Engineer: The target is the DUF7214 domain-containing protein: MSITITRHAGPLDLVRIRACDERSTIAMALEVNLSQFGGDRYWQIAVIRSAPGLLEPVTYPRIDDERDAETWIRYLAELVLRAEQAEAVTQ

The starting minibinder is: DLEQEFVNILIRIADADPHSPEQIQSIANRIEAFKRKYENDPKHGKKARPYVRGLREILRRKRSQ

Folding the sequences together gives this model.
Amino acid sequence: MSITITRHAGPLDLVRIRACDERSTIAMALEVNLSQFGGDRYWQIAVIRSAPGLLEPVTYPRIDDERDAETWIRYLAELVLRAEQAEAVTQ
Amino acid sequence: DLEQEFVNILIRIADADPHSPEQIQSIANRIEAFKRKYENDPKHGKKARPYVRGLREILRRKRSQ
Repeated sequence: MSITITRHAGPLDLVRIRACDERSTIAMALEVNLSQFGGDRYWQIAVIRSAPGLLEPVTYPRIDDERDAETWIRYLAELVLRAEQAEAVTQ
Repeated sequence: DLEQEFVNILIRIADADPHSPEQIQSIANRIEAFKRKYENDPKHGKKARPYVRGLREILRRKRSQ
């Protein structure tokens, strides 16, 4: 079970970090900068891959620091992979 | 809330395959639904327009990849 963290600057500087395994992106943190609208800059957490039986928070906290965001998506990706392994054993 | 729905659409743009017409159209539909929801809301009308403009521009550049 191997999780790789990859940093991307997409079109329009949509800066994001992804927690991936060999198949696909499991979780992502997107840099959000709302300063032009009078808002804050933060990292938004998203879980991309569904996992059986894994209850996700309704709302993730806004994360200020990229290292903390990486910790979040790595942890969430590990939870997803463990849930997938548990489901495979019981099926 | 306006900001959270804006960010949710940004996540979909970031995750989308730029070569999938279905995924691109789905996001475009979400942007138009976002516009209708917030542009006609007196609490958000003027506030929402720059967000809609931004989303359309980001999607346009995504297509150009």

Analyst: All structures and outcomes here are computational predictions, not measurements.

Engineer: The first step changes binder Glu3 to Lys and Arg61 to Phe. Glu3 touches target Leu34 and forms a salt bridge with target Arg62, while Arg61 rests against target Leu12. What happens?

Analyst: Computed binding goes down sharply, and the binder cannot be placed reliably. Lys3 may repel target Arg62, though either mutation could be responsible. The starting design remains the incumbent.

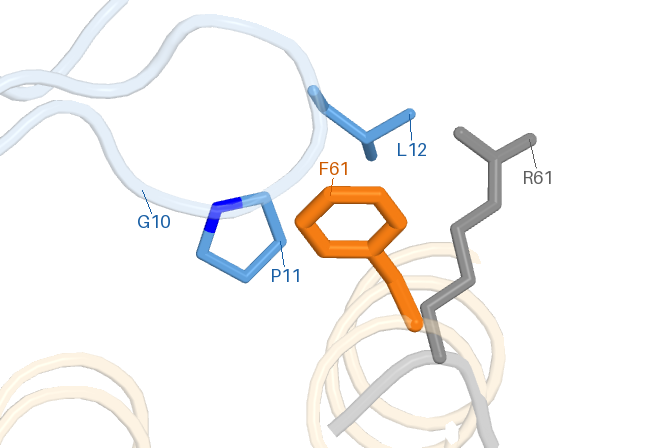
Binder Arg61 to Phe near target Pro11 and Leu12, with the old side chain gray, the new one orange and target residues blue. The close-ups each come from a single predicted structure, whose polar contacts are dashed; some don't hold up in repeat predictions, and the text doesn't count them.

Engineer: What about Arg61 to Glu, beside target Leu12, with Ser64 to Ala, where the serine has no stable contact?

Analyst: The pair is predicted to be tolerated, without a gain, so the incumbent stays. Glu61 still meets target Leu12, suggesting this contact needs no positive charge. Binder Ile11 also reaches target Leu30.

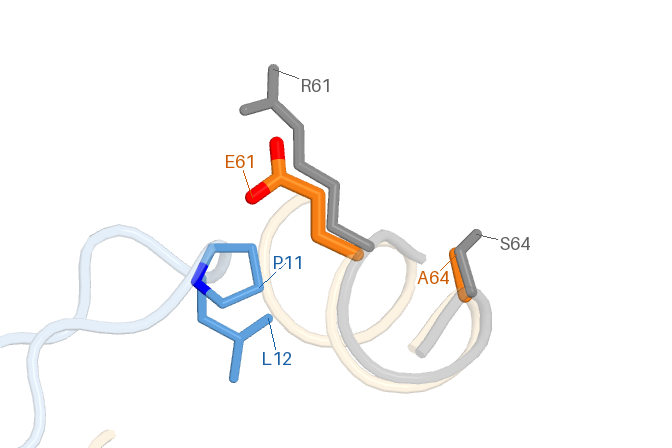
Binder Arg61 to Glu and Ser64 to Ala, with target Pro11 and Leu12.

Engineer: In binder helix 3, Pro50 lies against target Phe37 and Glu57 has no steady partner. How do Pro50 to Ile and Glu57 to Ala fare?

Analyst: Computed binding goes down. No dependable pose emerges, so contacts cannot explain why.

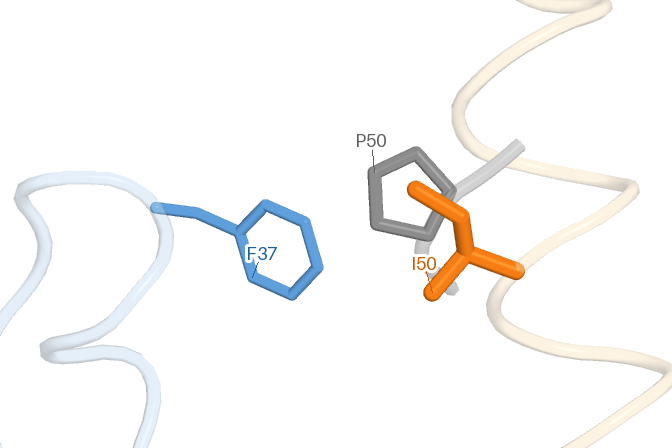
Binder Pro50 to Ile beside target Phe37.

Engineer: Next, Arg61 to Glu returns beside target Leu12, with Lys62 to Leu. Lys62 makes no lasting target contact.

Analyst: Computed binding goes up, and both mutations enter the incumbent. Leu62 settles against target Leu12, which Glu61 now only grazes. Binder Ala14 gains a backbone hydrogen bond to target Arg16, while binder Ile58 loses its packing against target Leu14. Since Glu61 brought no gain earlier, the hydrophobic pairing of leucines is the likelier cause.

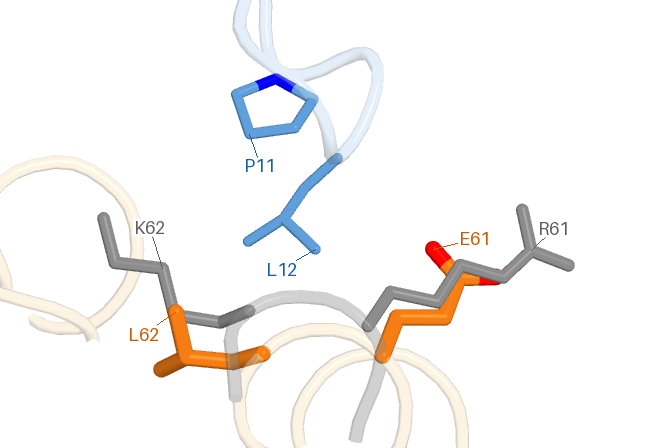
Binder Arg61 to Glu and Lys62 to Leu, with target Pro11 and Leu12.

Engineer: And Gly54 to His with Ile58 to Leu? Both sit in helix 3, where Gly54 has no steady partner and Ile58 brushes target Leu12.

Analyst: This step is predicted to be advantageous, and both carry forward. His54 meets target Phe37, and Leu58 lightly touches target Leu12 and Leu14. A ring replacing glycine plausibly covers more of Phe37, but neither mutation is tested alone.

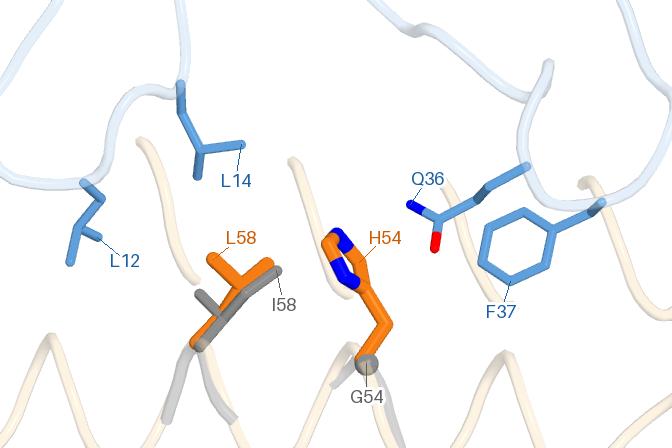
Binder Gly54 to His and Ile58 to Leu, with target Leu12, Leu14 and Phe37.

Engineer: In helix 1, Leu10 skims target Leu14 and Leu30, and Asp15 leans on target Ile48. What of Leu10 to Ala with Asp15 to Tyr?

Analyst: They are predicted to be severely damaging, leaving the pose uncertain. Alanine may remove support from the helix, or tyrosine may crowd the target.

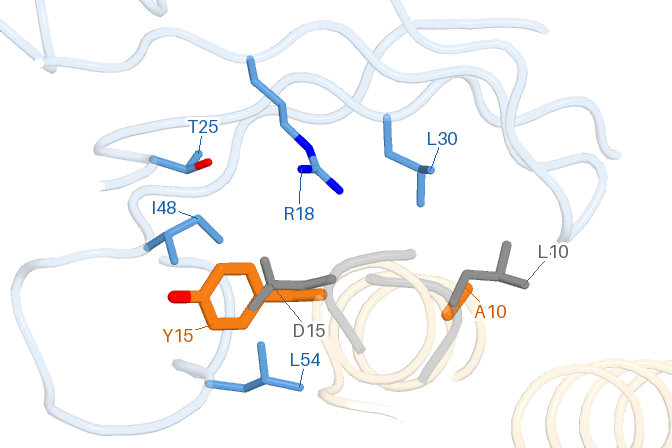
Binder Leu10 to Ala and Asp15 to Tyr, with target Arg18, Leu30 and Ile48.

Engineer: Binder Ala14 touches target Met28 and makes backbone hydrogen bonds to target Arg16 and Arg18, while His54 contacts target Phe37. What follows from Ala14 to Leu and His54 to Lys?

Analyst: Computed binding goes down steeply. The new leucine contacts target Leu14, Arg16, Met28 and Leu30, but the hydrogen bonds vanish. Lys54 hardly reaches Phe37, and binder Leu62 leaves target Leu12. Extra bulk may hold the backbone away from the target's strands.

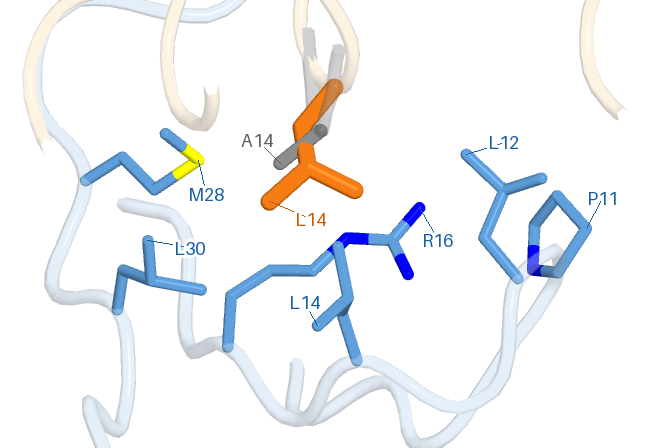
Binder Ala14 to Leu among target Leu14, Arg16, Met28 and Leu30.

Engineer: How about Glu5 to Asp in helix 1 and Lys35 to Arg in helix 2? Neither original residue consistently touches the target.

Analyst: Computed binding is about unchanged, and the incumbent stays. Both replacements keep their charge and stay off the target, which probably explains it.

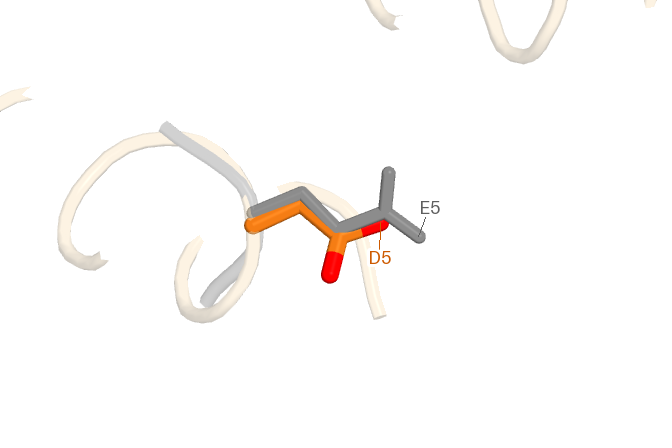
Binder Glu5 to Asp, with no target residue close enough to draw.

Engineer: Binder Ile11 sits against target Met28 and Ala46, and Ile13 against target Leu14. What do Ile11 to Ala and Ile13 to Tyr do?

Analyst: They are predicted to be very damaging. Ala11 only grazes Ala46, and Tyr13 meets target Pro11 instead. Binder Leu58 gains target Leu12, but binder Leu62 and Gln65 lose their contacts. Alanine is probably too short to cover the hydrophobic strand surface, though tyrosine may contribute.

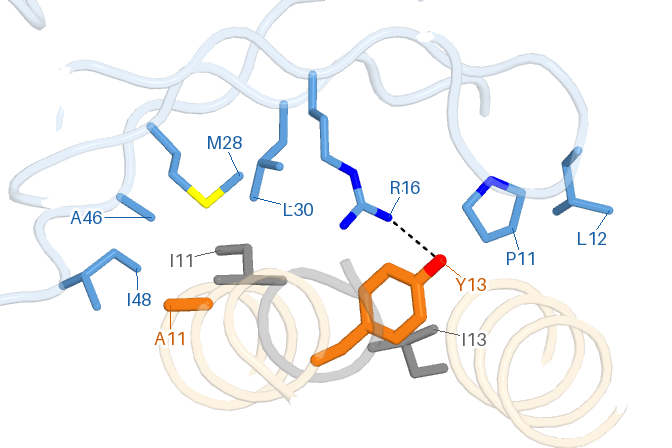
Binder Ile11 to Ala and Ile13 to Tyr, with target Pro11, Met28 and Ala46.

Engineer: Now Glu3 to Lys comes with Ala14 to Pro. Glu3 engages target Leu34 and Arg62, and Ala14 engages target Arg16, Arg18 and Met28.

Analyst: Computed binding goes down a long way. Lys3 keeps Leu34 but loses the salt bridge, and Pro14 touches target Leu14 and Arg16 without the backbone hydrogen bonds. Those losses apparently outweigh a new hydrogen bond from binder Gln4 to target Gln44 and a salt bridge from binder Asp15 to target Arg18.

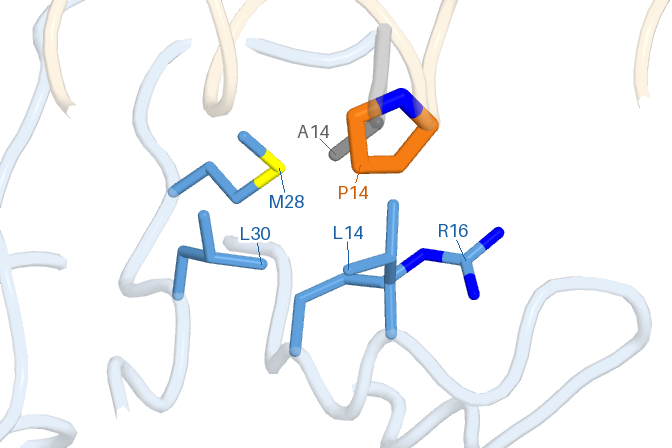
Binder Ala14 to Pro near target Leu14, Arg16 and Met28.

Engineer: Suppose Ala14 to Leu, at that same arginine site, accompanies Leu62 to Met, where the leucine contacts target Leu12?

Analyst: That is predicted to be strongly damaging. Binder Leu14 keeps the backbone bond to target Arg18 but not Arg16, and trades target Met28 for Leu14 and Leu30. Met62 finds no stable partner, so both sites may suffer.

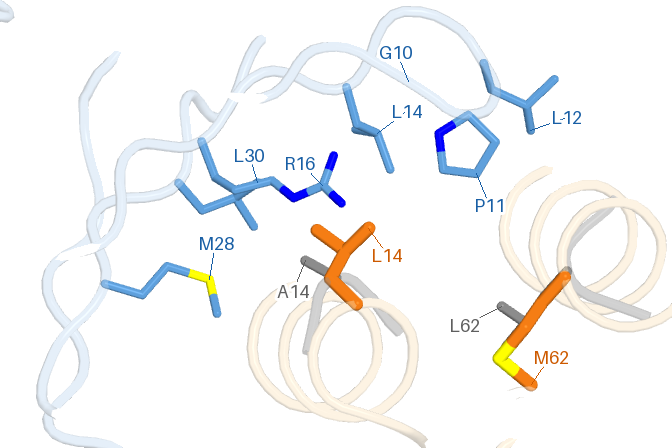
Binder Ala14 to Leu and Leu62 to Met, with target Leu12, Leu14 and Arg16.

Engineer: And Ala14 to Leu with Tyr51 to Trp? The alanine holds those target arginines, and Tyr51 lies against target Phe37.

Analyst: Computed binding goes down heavily, with no trustworthy pose. The recurring losses cast suspicion on leucine at binder position 14, although it always has a companion mutation.

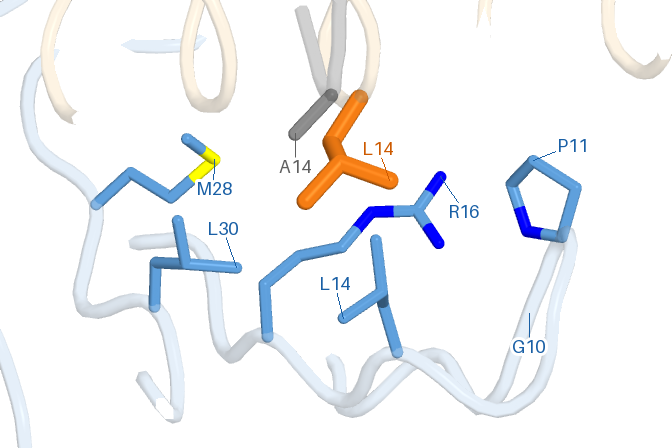
Binder Ala14 to Leu beside target Leu14, Arg16 and Met28.

Engineer: This step combines Pro50 to Val, His54 to Phe and Glu61 to Ile. Pro50 and His54 contact target Phe37, and Glu61 skims target Leu12.

Analyst: Together they are predicted to be highly damaging. The binder shifts: Val50 meets target Leu34, Phe54 spans target Val32, Leu34 and Phe37, and Ile61 contacts target Leu12. Binder Glu3 and Phe6 lose Leu34, and Phe6 also loses Phe37. The added hydrophobic groups may compete with helix 1 for this patch.

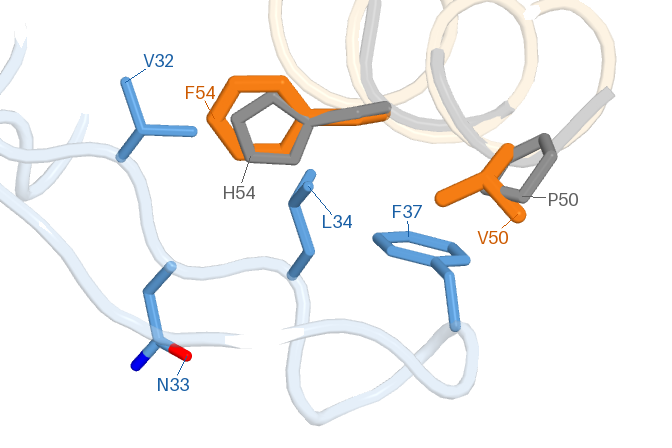
Binder His54 to Phe and Pro50 to Val near target Val32, Leu34 and Phe37, with the old binder laid onto the new pose.

Engineer: What about Phe6 to Lys and Asp15 to Phe? Phe6 nestles against target Leu34 and Phe37, and Asp15 against target Ile48.

Analyst: Computed binding goes down greatly, and the placement is unresolved. A charged lysine probably suits that oily patch poorly, and a ring at position 15 may be too bulky.

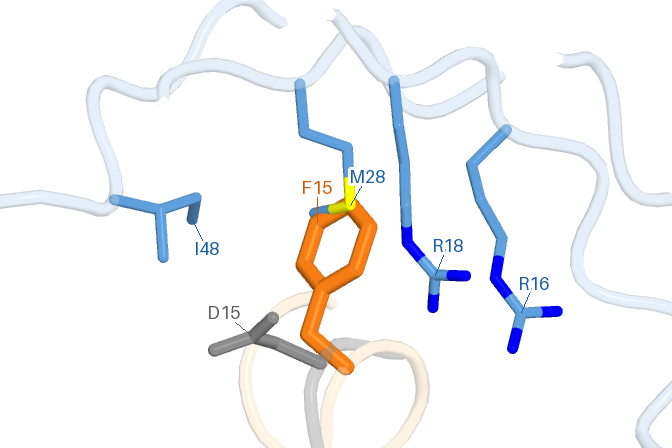
Binder Asp15 to Phe near target Arg18 and Ile48, with the variant laid onto the earlier design's pose.

Engineer: Then come Ile11 to Leu and Tyr51 to Val. Ile11 covers target Met28 and Ala46, and Tyr51 touches target Phe37.

Analyst: The pair is predicted to be very damaging. Leu11 keeps Ala46 but exchanges Met28 for target Leu30 and Gln44. Val51 still touches Phe37, and binder Arg12 gains a salt bridge to target Glu56. These contacts don't readily explain so large a loss.

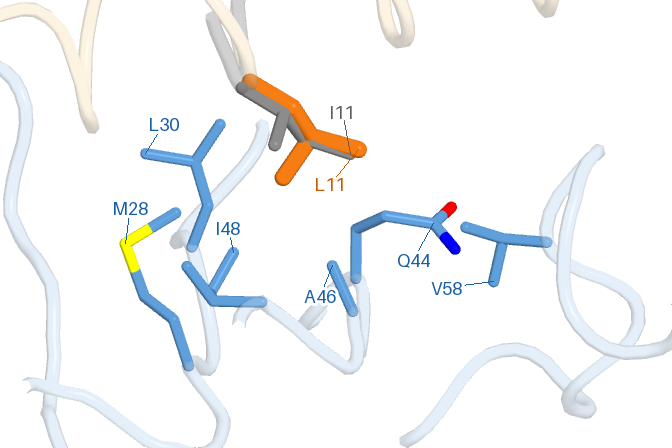
Binder Ile11 to Leu among target Met28, Leu30, Gln44 and Ala46.

Engineer: Binder Val7 rests on target Val32 and Gln44, and the terminal Gln65 on target Pro11. How do Val7 to Phe and Gln65 to Leu do?

Analyst: Computed binding goes down drastically, and no reliable arrangement appears. Phenylalanine may not fit where valine meets the strands, though Leu65 could share the blame.

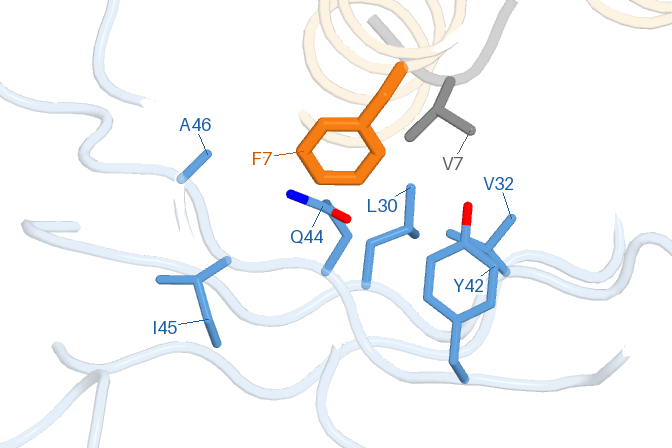
Binder Val7 to Phe near target Val32, Tyr42 and Gln44.

Engineer: What about Gln25 to Arg, Lys47 to Leu and Pro50 to Lys? Of the originals, only Pro50 has a steady contact, with target Phe37.

Analyst: Computed binding goes up, and all three join the incumbent. Leu47 and Lys50 both lie against Phe37, Arg25 in helix 2 stays off the target, and binder Glu3 gains a hydrogen bond to target Tyr42. Fuller enclosure of Phe37 is a plausible reason, though no mutation is isolated.

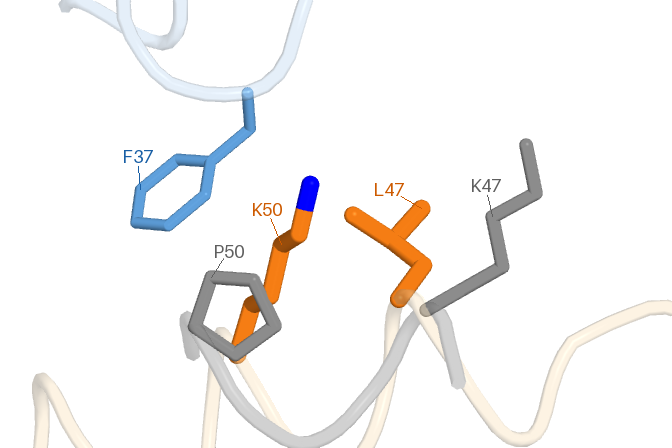
Binder Pro50 to Lys and Lys47 to Leu around target Phe37.

Engineer: Which design is best overall?

Analyst: This incumbent, whose computed binding is far above the start's. It carries Arg25, Leu47, Lys50, His54, Leu58, Glu61 and Leu62: DLEQEFVNILIRIADADPHSPEQIRSIANRIEAFKRKYENDPKHGKLARKYVRHLRELLRELRSQ

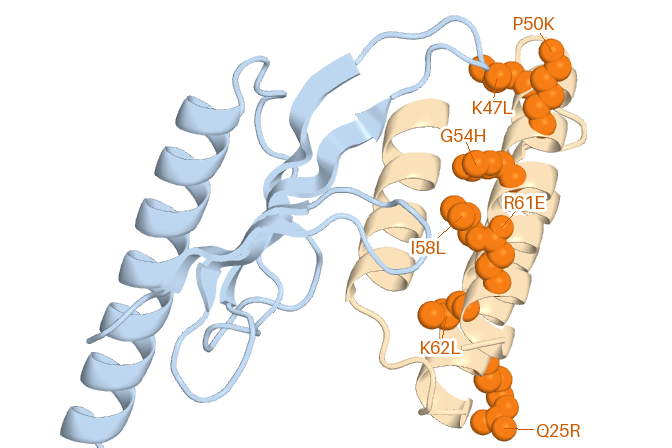
The final complex, with the target pale blue, the binder pale orange and side chains that differ from the start as orange spheres.

Engineer: What does this target want from a binder?

Analyst: The predictions favor a closely fitted helix 1. Acidic Glu3 pairs with target Arg62 and Tyr42, and aromatic Phe6 covers target Leu34 and Phe37. Branched Val7 and Ile11 fit the target's strands around Val32, Met28 and Ala46, while small Ala14 appears to let the backbone reach target Arg16 and Arg18.

On helix 3, they favor surrounding target Phe37 with the rings and carbon chains of Leu47, Lys50, Tyr51 and His54, and setting hydrophobic Leu62 against target Leu12.

They disfavor lysine at binder position 3 or 6, resizing or reshaping 7 and 11, leucine or proline at 14, aromatics at 15, and hydrophobic additions that dislodge helix 1. Because the mutations come in groups, each single-position preference remains an inference.